# Binder substitutions against a Streptomyces CBM6 domain-containing protein

The target was a CBM6 domain-containing protein from Streptomyces.

Target sequence: MNTRADFRMIRFNQRIGARTPPSGFVAGSSRYVGTETTAEEFEIDTAPVGDGYLVMQVYGVNFTGHRVLINGRDLPDFDIAAGPQGQVLWQTWMDPIEEGILKQGSNTIQIQHGTTSSRRVDNFIVRDVVVHWREAADGGTQDGGDAQNQW

Starting minibinder sequence: RSVEEVLDALFESFKDLKASEDVRERLTAILKAAKAGKEVFVKVTEEEVDALMIFAPHLKIELGIQPQFAETEDGEVYADISKVQ

In silico complex, binder last:
Amino acid sequence: MNTRADFRMIRFNQRIGARTPPSGFVAGSSRYVGTETTAEEFEIDTAPVGDGYLVMQVYGVNFTGHRVLINGRDLPDFDIAAGPQGQVLWQTWMDPIEEGILKQGSNTIQIQHGTTSSRRVDNFIVRDVVVHWREAADGGTQDGGDAQNQW
Amino acid sequence: RSVEEVLDALFESFKDLKASEDVRERLTAILKAAKAGKEVFVKVTEEEVDALMIFAPHLKIELGIQPQFAETEDGEVYADISKVQ
Repeated sequence: MNTRADFRMIRFNQRIGARTPPSGFVAGSSRYVGTETTAEEFEIDTAPVGDGYLVMQVYGVNFTGHRVLINGRDLPDFDIAAGPQGQVLWQTWMDPIEEGILKQGSNTIQIQHGTTSSRRVDNFIVRDVVVHWREAADGGTQDGGDAQNQW
Repeated sequence: RSVEEVLDALFESFKDLKASEDVRERLTAILKAAKAGKEVFVKVTEEEVDALMIFAPHLKIELGIQPQFAETEDGEVYADISKVQ
């Protein structure tokens, strides 16, 4: 089956954590949202096939365990890793979205502060997020690429 | 595959991406340097950031490279593009 890639960019620019961020944290123009971002909607016109891929820009993450939810479901294999403190202002993380999570029609995405850090609050910004998927192409015939049209 | 081949395919596949010819030329130069194993830390525009974010999974898979970004206090954005370990 021929597939094509498509995407949707969601510009969160939302800050999670304490209302007053710690010294040295550069909040910029980010909007403070408490413990979770808004749930942002996006449309997929043609049913996705296979795995998707999520790309996320984050700033200031110190703990693992924060959650990414698509359609209300936690992405258990997506890992927003802690970066080295004070050395990298922004990091880009990417991992697959398991097949069956994205659907044709309306989808949502939201990021939440992890609960495993209940004693300490992590302060971070989610900036831009890109949701990638593949869908059947109209060509109708397999070309020289086989079912290995992968990410 | 060459950087040119990968980028040509990506720009053709992502019809909704708005990128000028300057962006395409600049990204080609940047990604060639990174593929060759050079350290790439360069100032980038918002258009270039968007393209790199949209292309990122394909750059990892096809070229073995990954973008990261840094922002200065003045709001300037730099891309740090390196080979994936």

All structures and binding outcomes described here were predicted by computation, and none was measured.

## Helix 3 and the nearby loop

The first trial put leucine in place of the binder's Asp50 and alanine in place of Pro67, giving a predicted loss. Leu50 still touched target Met9 but could not replace the salt bridge to target Arg11, while position 67 only grazed target Thr92 in either form. The missing ion pair was the likelier cause, although neither substitution was tested alone.

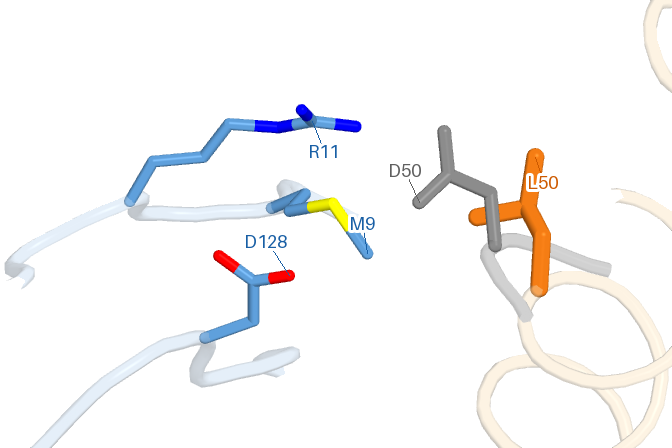
Leucine (orange) in place of binder Asp50 (gray), with target Met9, Arg11 and Asp128 (blue). Here and below, any dashes link polar atoms that lie close in one sampled model; the text goes by what most predictions agree on, which may be fewer bonds.

Lysine in place of Ala56 made a much poorer predicted binder. Ala56, in the binder's helix 3, had rested against target Val55 and Met94, and the variant could not be placed reliably on the target. A long, charged side chain probably suited this nonpolar patch badly.

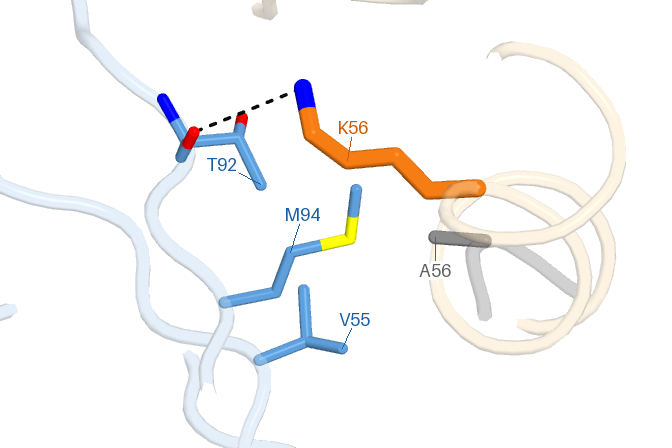
Lysine in place of binder Ala56, with target Val55, Thr92 and Met94.

Tryptophan in place of Phe14, in a binder loop, left predicted binding essentially unchanged. The larger ring kept the contacts with target Ala5 and Phe7 and dropped the one with Asp6, so either aromatic residue appeared adequate. The starting design remained the parent sequence.

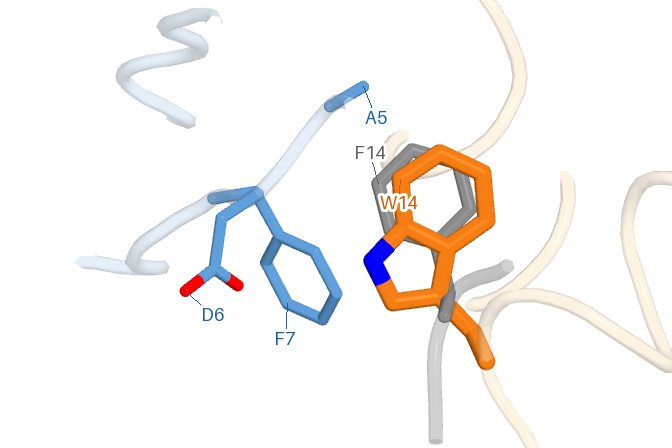
Tryptophan in place of binder Phe14, with target Ala5, Asp6 and Phe7.

Threonine in place of Ser2, together with phenylalanine in place of His58, made no appreciable predicted difference. Binder position 2 had no lasting target contact before or after. Phe58 lay against target Trp151 as histidine had, suggesting that either flat ring could serve.

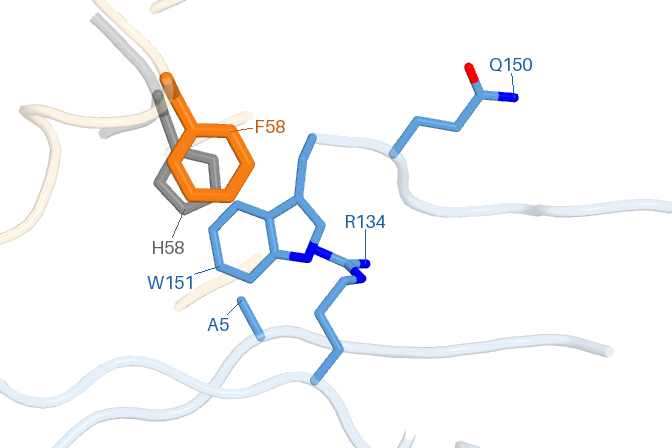
Phenylalanine in place of binder His58, with target Arg134, Gln150 and Trp151.

Glutamine in place of Met53 produced a predicted loss. From helix 3, methionine had contacted target Val55, Gln57, Asp128 and Val130. Glutamine reached target Met9 and hydrogen-bonded to Gln57 and Asp128, but left both valines. The new polar bonds apparently did not repay the lost hydrophobic packing.

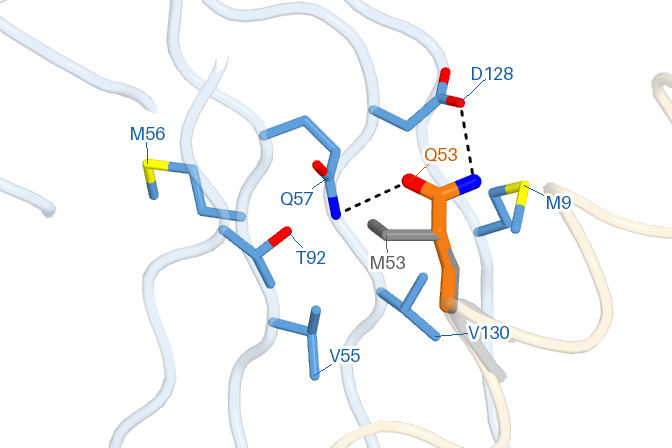
Glutamine in place of binder Met53, with target Val55, Gln57, Asp128 and Val130.

With tryptophan in place of Ile61, predicted binding stayed about level. This helix 3 position exchanged target Trp151 for target Tyr53, one aromatic partner for another. New contacts elsewhere, with target Leu89 and Trp90, brought no net benefit, and the substitution was not kept.

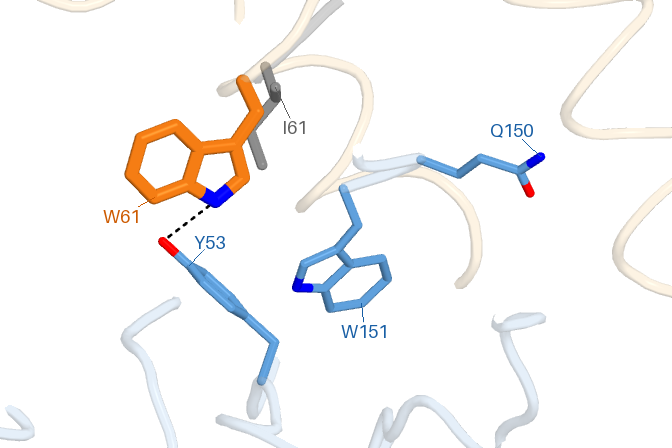
Tryptophan in place of binder Ile61, with target Tyr53, Gln150 and Trp151.

## Helix 3 and strand 2 on the target's strands

Combining isoleucine in place of Met53 with arginine in place of Glu71 gave a poorer predicted binder. Ile53 kept target Gln57 and Val130 and added Met9, but lost Val55 and Asp128. In binder strand 2, Arg71 touched target Trp90 but turned a salt bridge with target Arg127 into a pairing of positive charges. Either substitution could have been responsible.

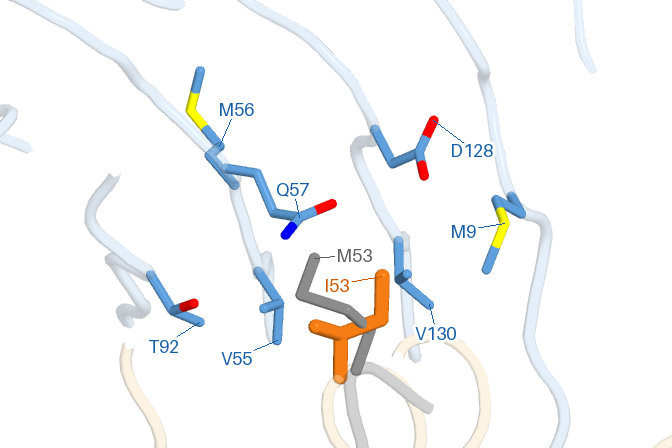
Isoleucine in place of binder Met53, with target Met9, Val55, Gln57 and Val130.

Glutamate in place of Gln68 led to a predicted loss. The strand 2 glutamine had lain against target Gln91 and Thr92 and hydrogen-bonded to the Thr92 backbone, whereas glutamate scarcely reached Thr92. An amide can donate a hydrogen bond and a carboxylate cannot, which may explain the difference.

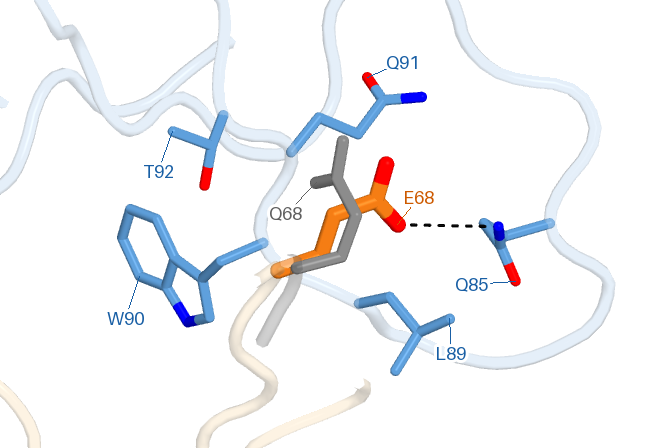
Glutamate in place of binder Gln68, with target Trp90, Gln91 and Thr92.

Serine in place of Met53, with phenylalanine in place of Ile54, caused a large predicted loss. The original pair had covered target Phe7, Met9, Val55 and Val130, among others, and no dependable binding arrangement emerged for the variant. Shrinking one side chain while enlarging its neighbour plausibly spoiled the fit, though their effects could not be separated.

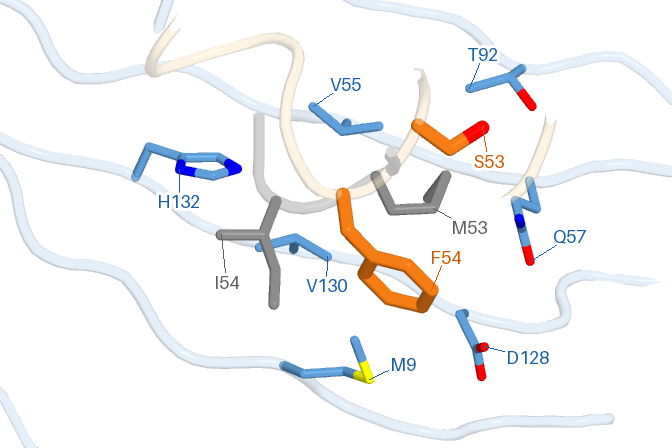
Serine and phenylalanine in place of binder Met53 and Ile54, with target Met9, Val55, Gln57 and Val130.

## Around target Trp151

Asparagine in place of Glu62 yielded a large predicted gain. Glu62, in helix 3, had made no persistent target contact, but Asn62 hydrogen-bonded to the backbone of target Trp151. Binder Pro57 also met Trp151, while moving off target Val55. A shorter, neutral amide probably suited this end of the target chain better than a carboxylate. The variant became the parent sequence.

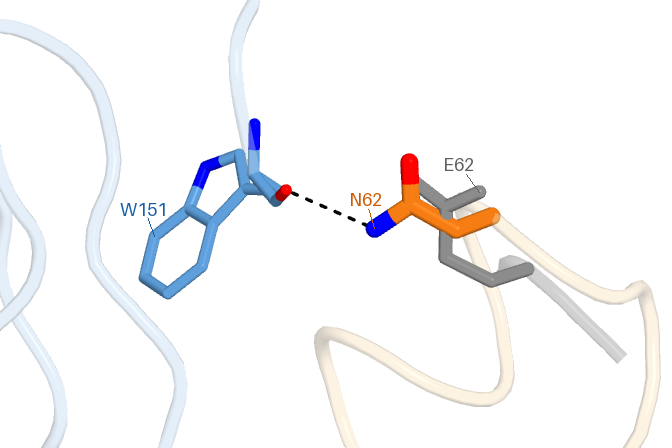
Asparagine in place of binder Glu62, with target Trp151.

Arginine in place of His58 made a poorer predicted binder than this new parent sequence. It preserved the contact with target Trp151 but brought a positive charge near target Arg134, making repulsion a reasonable explanation.

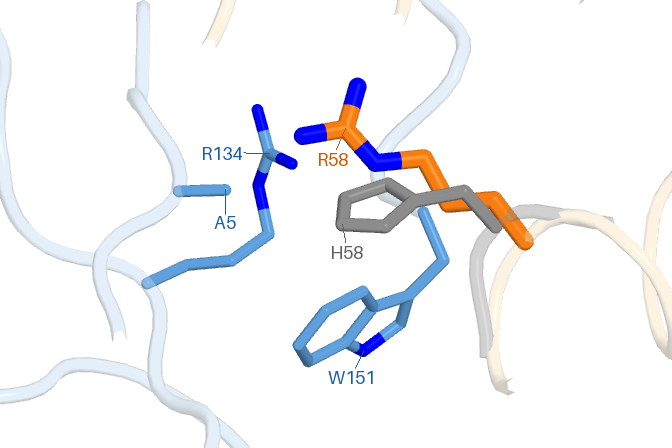
Arginine in place of binder His58, with target Ala5, Arg134 and Trp151.

Alanine in place of His58 also resulted in a predicted loss. Its methyl group only brushed target Trp151, against which histidine had packed. Together with the phenylalanine and arginine trials, this suggested a need for a sizeable, uncharged side chain.

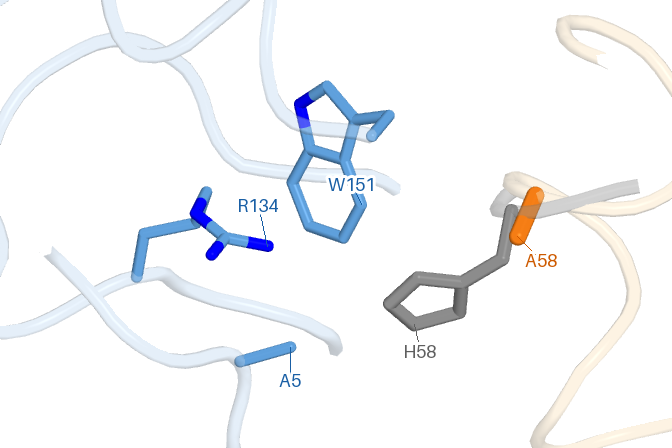
Alanine in place of binder His58, with target Ala5, Arg134 and Trp151.

## Target Phe7, Trp90 and Thr92

Glutamine in place of Ile54 gave a much poorer predicted binder. Isoleucine had contacted target Phe7 and Met9, while glutamine retained only Phe7, and binder Gln68 lost its packing against target Thr92. Setting a polar amide on this hydrophobic surface was probably costly.

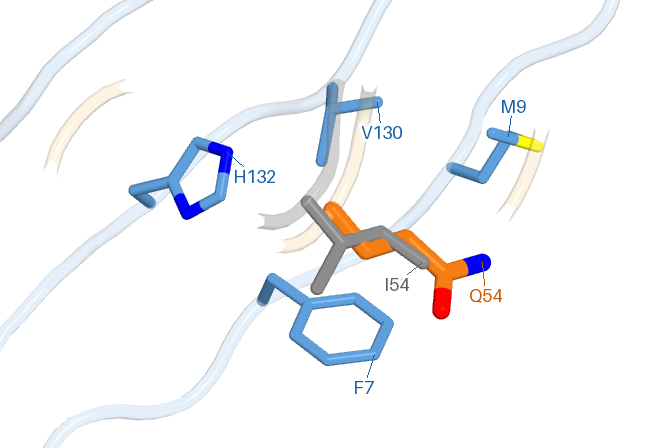
Glutamine in place of binder Ile54, with target Phe7, Met9 and Val130.

With lysine in place of Glu71, the predicted loss was large. Glu71 had packed against and hydrogen-bonded to target Trp90 and formed a salt bridge with target Arg127. The variant's position on the target was uncertain, but charge reversal beside Arg127 was a likely cause, consistent with the earlier trial containing Arg71.

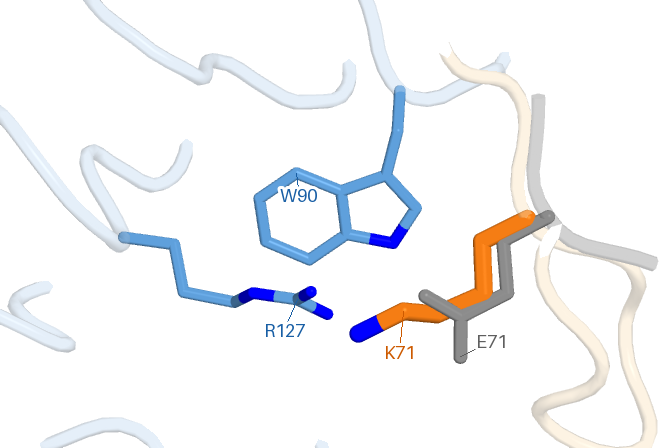
Lysine in place of binder Glu71, laid onto the parent sequence's pose, with target Trp90 and Arg127.

Tyrosine in place of Gln68 brought a predicted loss. The ring still touched target Thr92 but lacked glutamine's hydrogen bond to its backbone. As with glutamate, losing that bond appeared to matter.

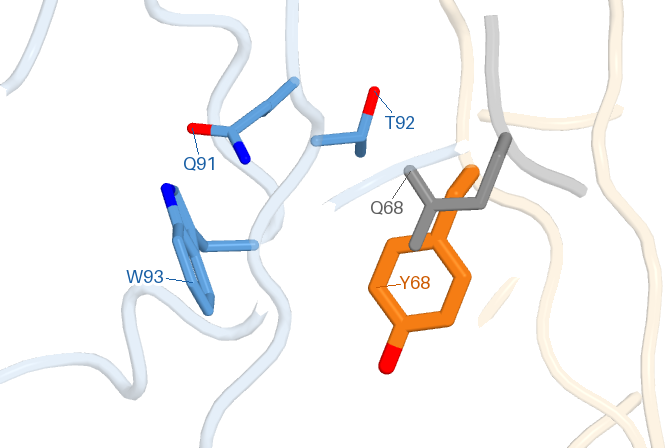
Tyrosine in place of binder Gln68, with target Gln91, Thr92 and Trp93.

## Target Tyr53, Met94 and their surroundings

Methionine in place of Arg1, with histidine in place of Ala56, made a better predicted binder. Position 1 had no stable target contact in either form. Ala56 had touched only target Val55 in the parent sequence, whereas His56 contacted target Tyr53, Val55 and Met94 and hydrogen-bonded to Tyr53. The backbone of binder Phe69 also gained a hydrogen bond to target Thr92. His56 was the likelier contributor, though it was not isolated, and both substitutions entered the parent sequence.

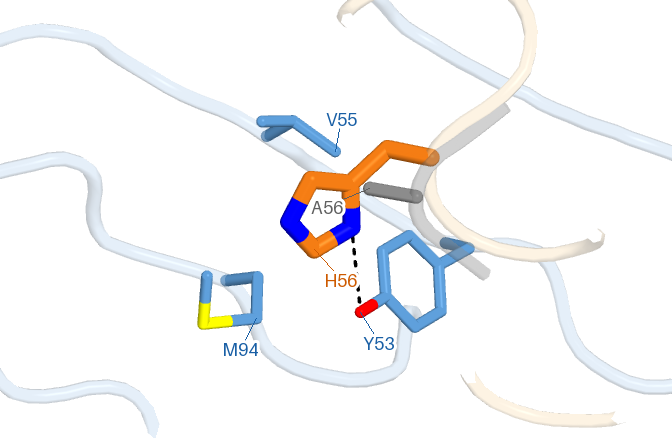
Histidine in place of binder Ala56, with target Tyr53, Val55 and Met94.

Tryptophan in place of Pro57 produced a large predicted loss. The helix 3 proline had sat among target Tyr53, His132 and Trp151. Tryptophan kept only Tyr53 of these and added target Met94. Binder His56 also lost its hold on Tyr53, and binder Met53 its backbone hydrogen bond to His132, suggesting that the bulky ring unseated the helix.

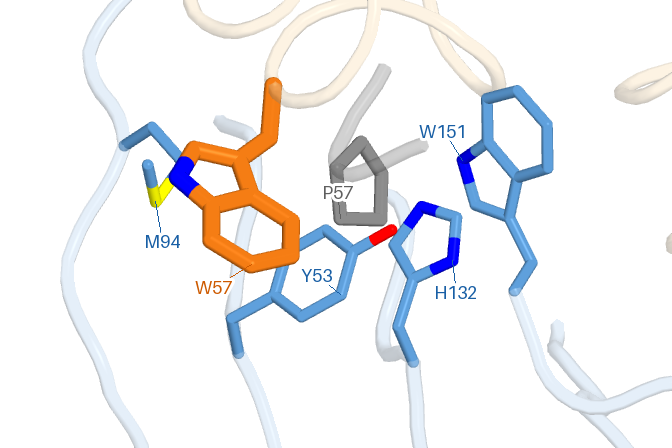
Tryptophan in place of binder Pro57, with target Tyr53, Met94, His132 and Trp151.

Leucine in place of Ile61 and asparagine in place of Gln68 together left predicted binding about the same. Leu61 kept target Trp151 and exchanged target Asn149 for Tyr53. Asn68 preserved the hydrogen bond to the target Thr92 backbone and added another to that residue, while binder His56 lost its contacts with Tyr53. These changes may have offset one another, and neither substitution was kept.

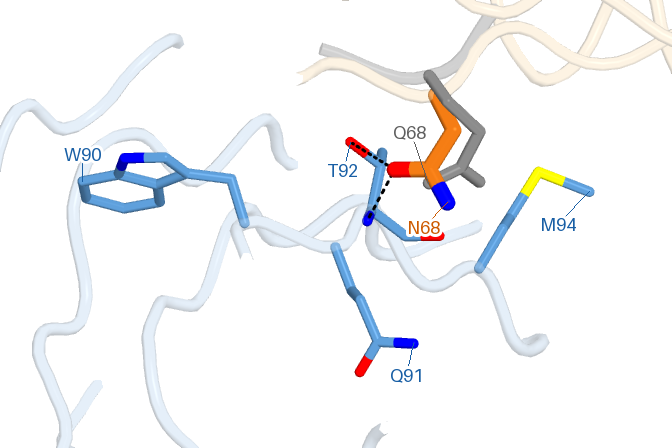
Asparagine in place of binder Gln68, with target Gln91, Thr92 and Met94.

## The interface as a whole

The best design carried Met1, His56 and Asn62. It was a much better predicted binder than the starting design, and its interface was modelled with confidence.

Final sequence: MSVEEVLDALFESFKDLKASEDVRERLTAILKAAKAGKEVFVKVTEEEVDALMIFHPHLKINLGIQPQFAETEDGEVYADISKVQ

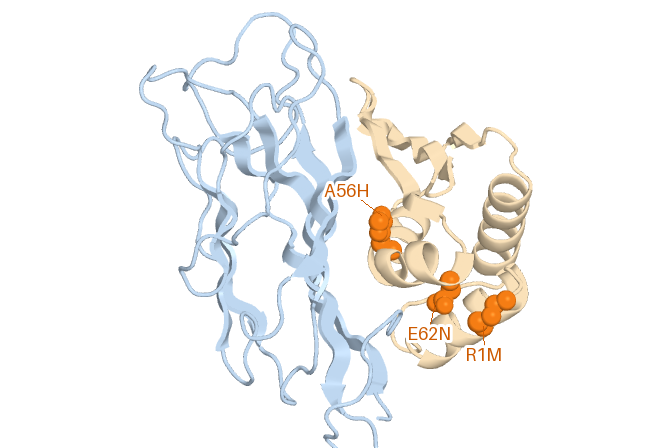
The final complex, with the target pale blue, the binder pale orange and side chains that differ from the start as orange spheres.

The predictions favored a hydrophobic centre on binder helix 3, with Met53 against target Val55 and Val130, Ile54 against target Phe7, and compact Pro57 among target Tyr53, His132 and Trp151. Around it, they favored histidine at binder position 56 and an uncharged ring at 58, and accepted alternative aromatic or hydrophobic residues at 14 and 61. Asparagine at 62 gave the largest predicted gain, although its hydrogen bond was not among the final model's contacts, so removing glutamate may have been part of the benefit.

Among polar contacts, the predictions favored an amide at binder position 68 for the target Thr92 backbone, an acid at 71 for target Arg127 and, less certainly, an acid at 50 for target Arg11. They disfavored polar replacements at binder positions 53 and 54, bulk at 57, a very small residue at 58, and positive charge at 56, 58 or 71.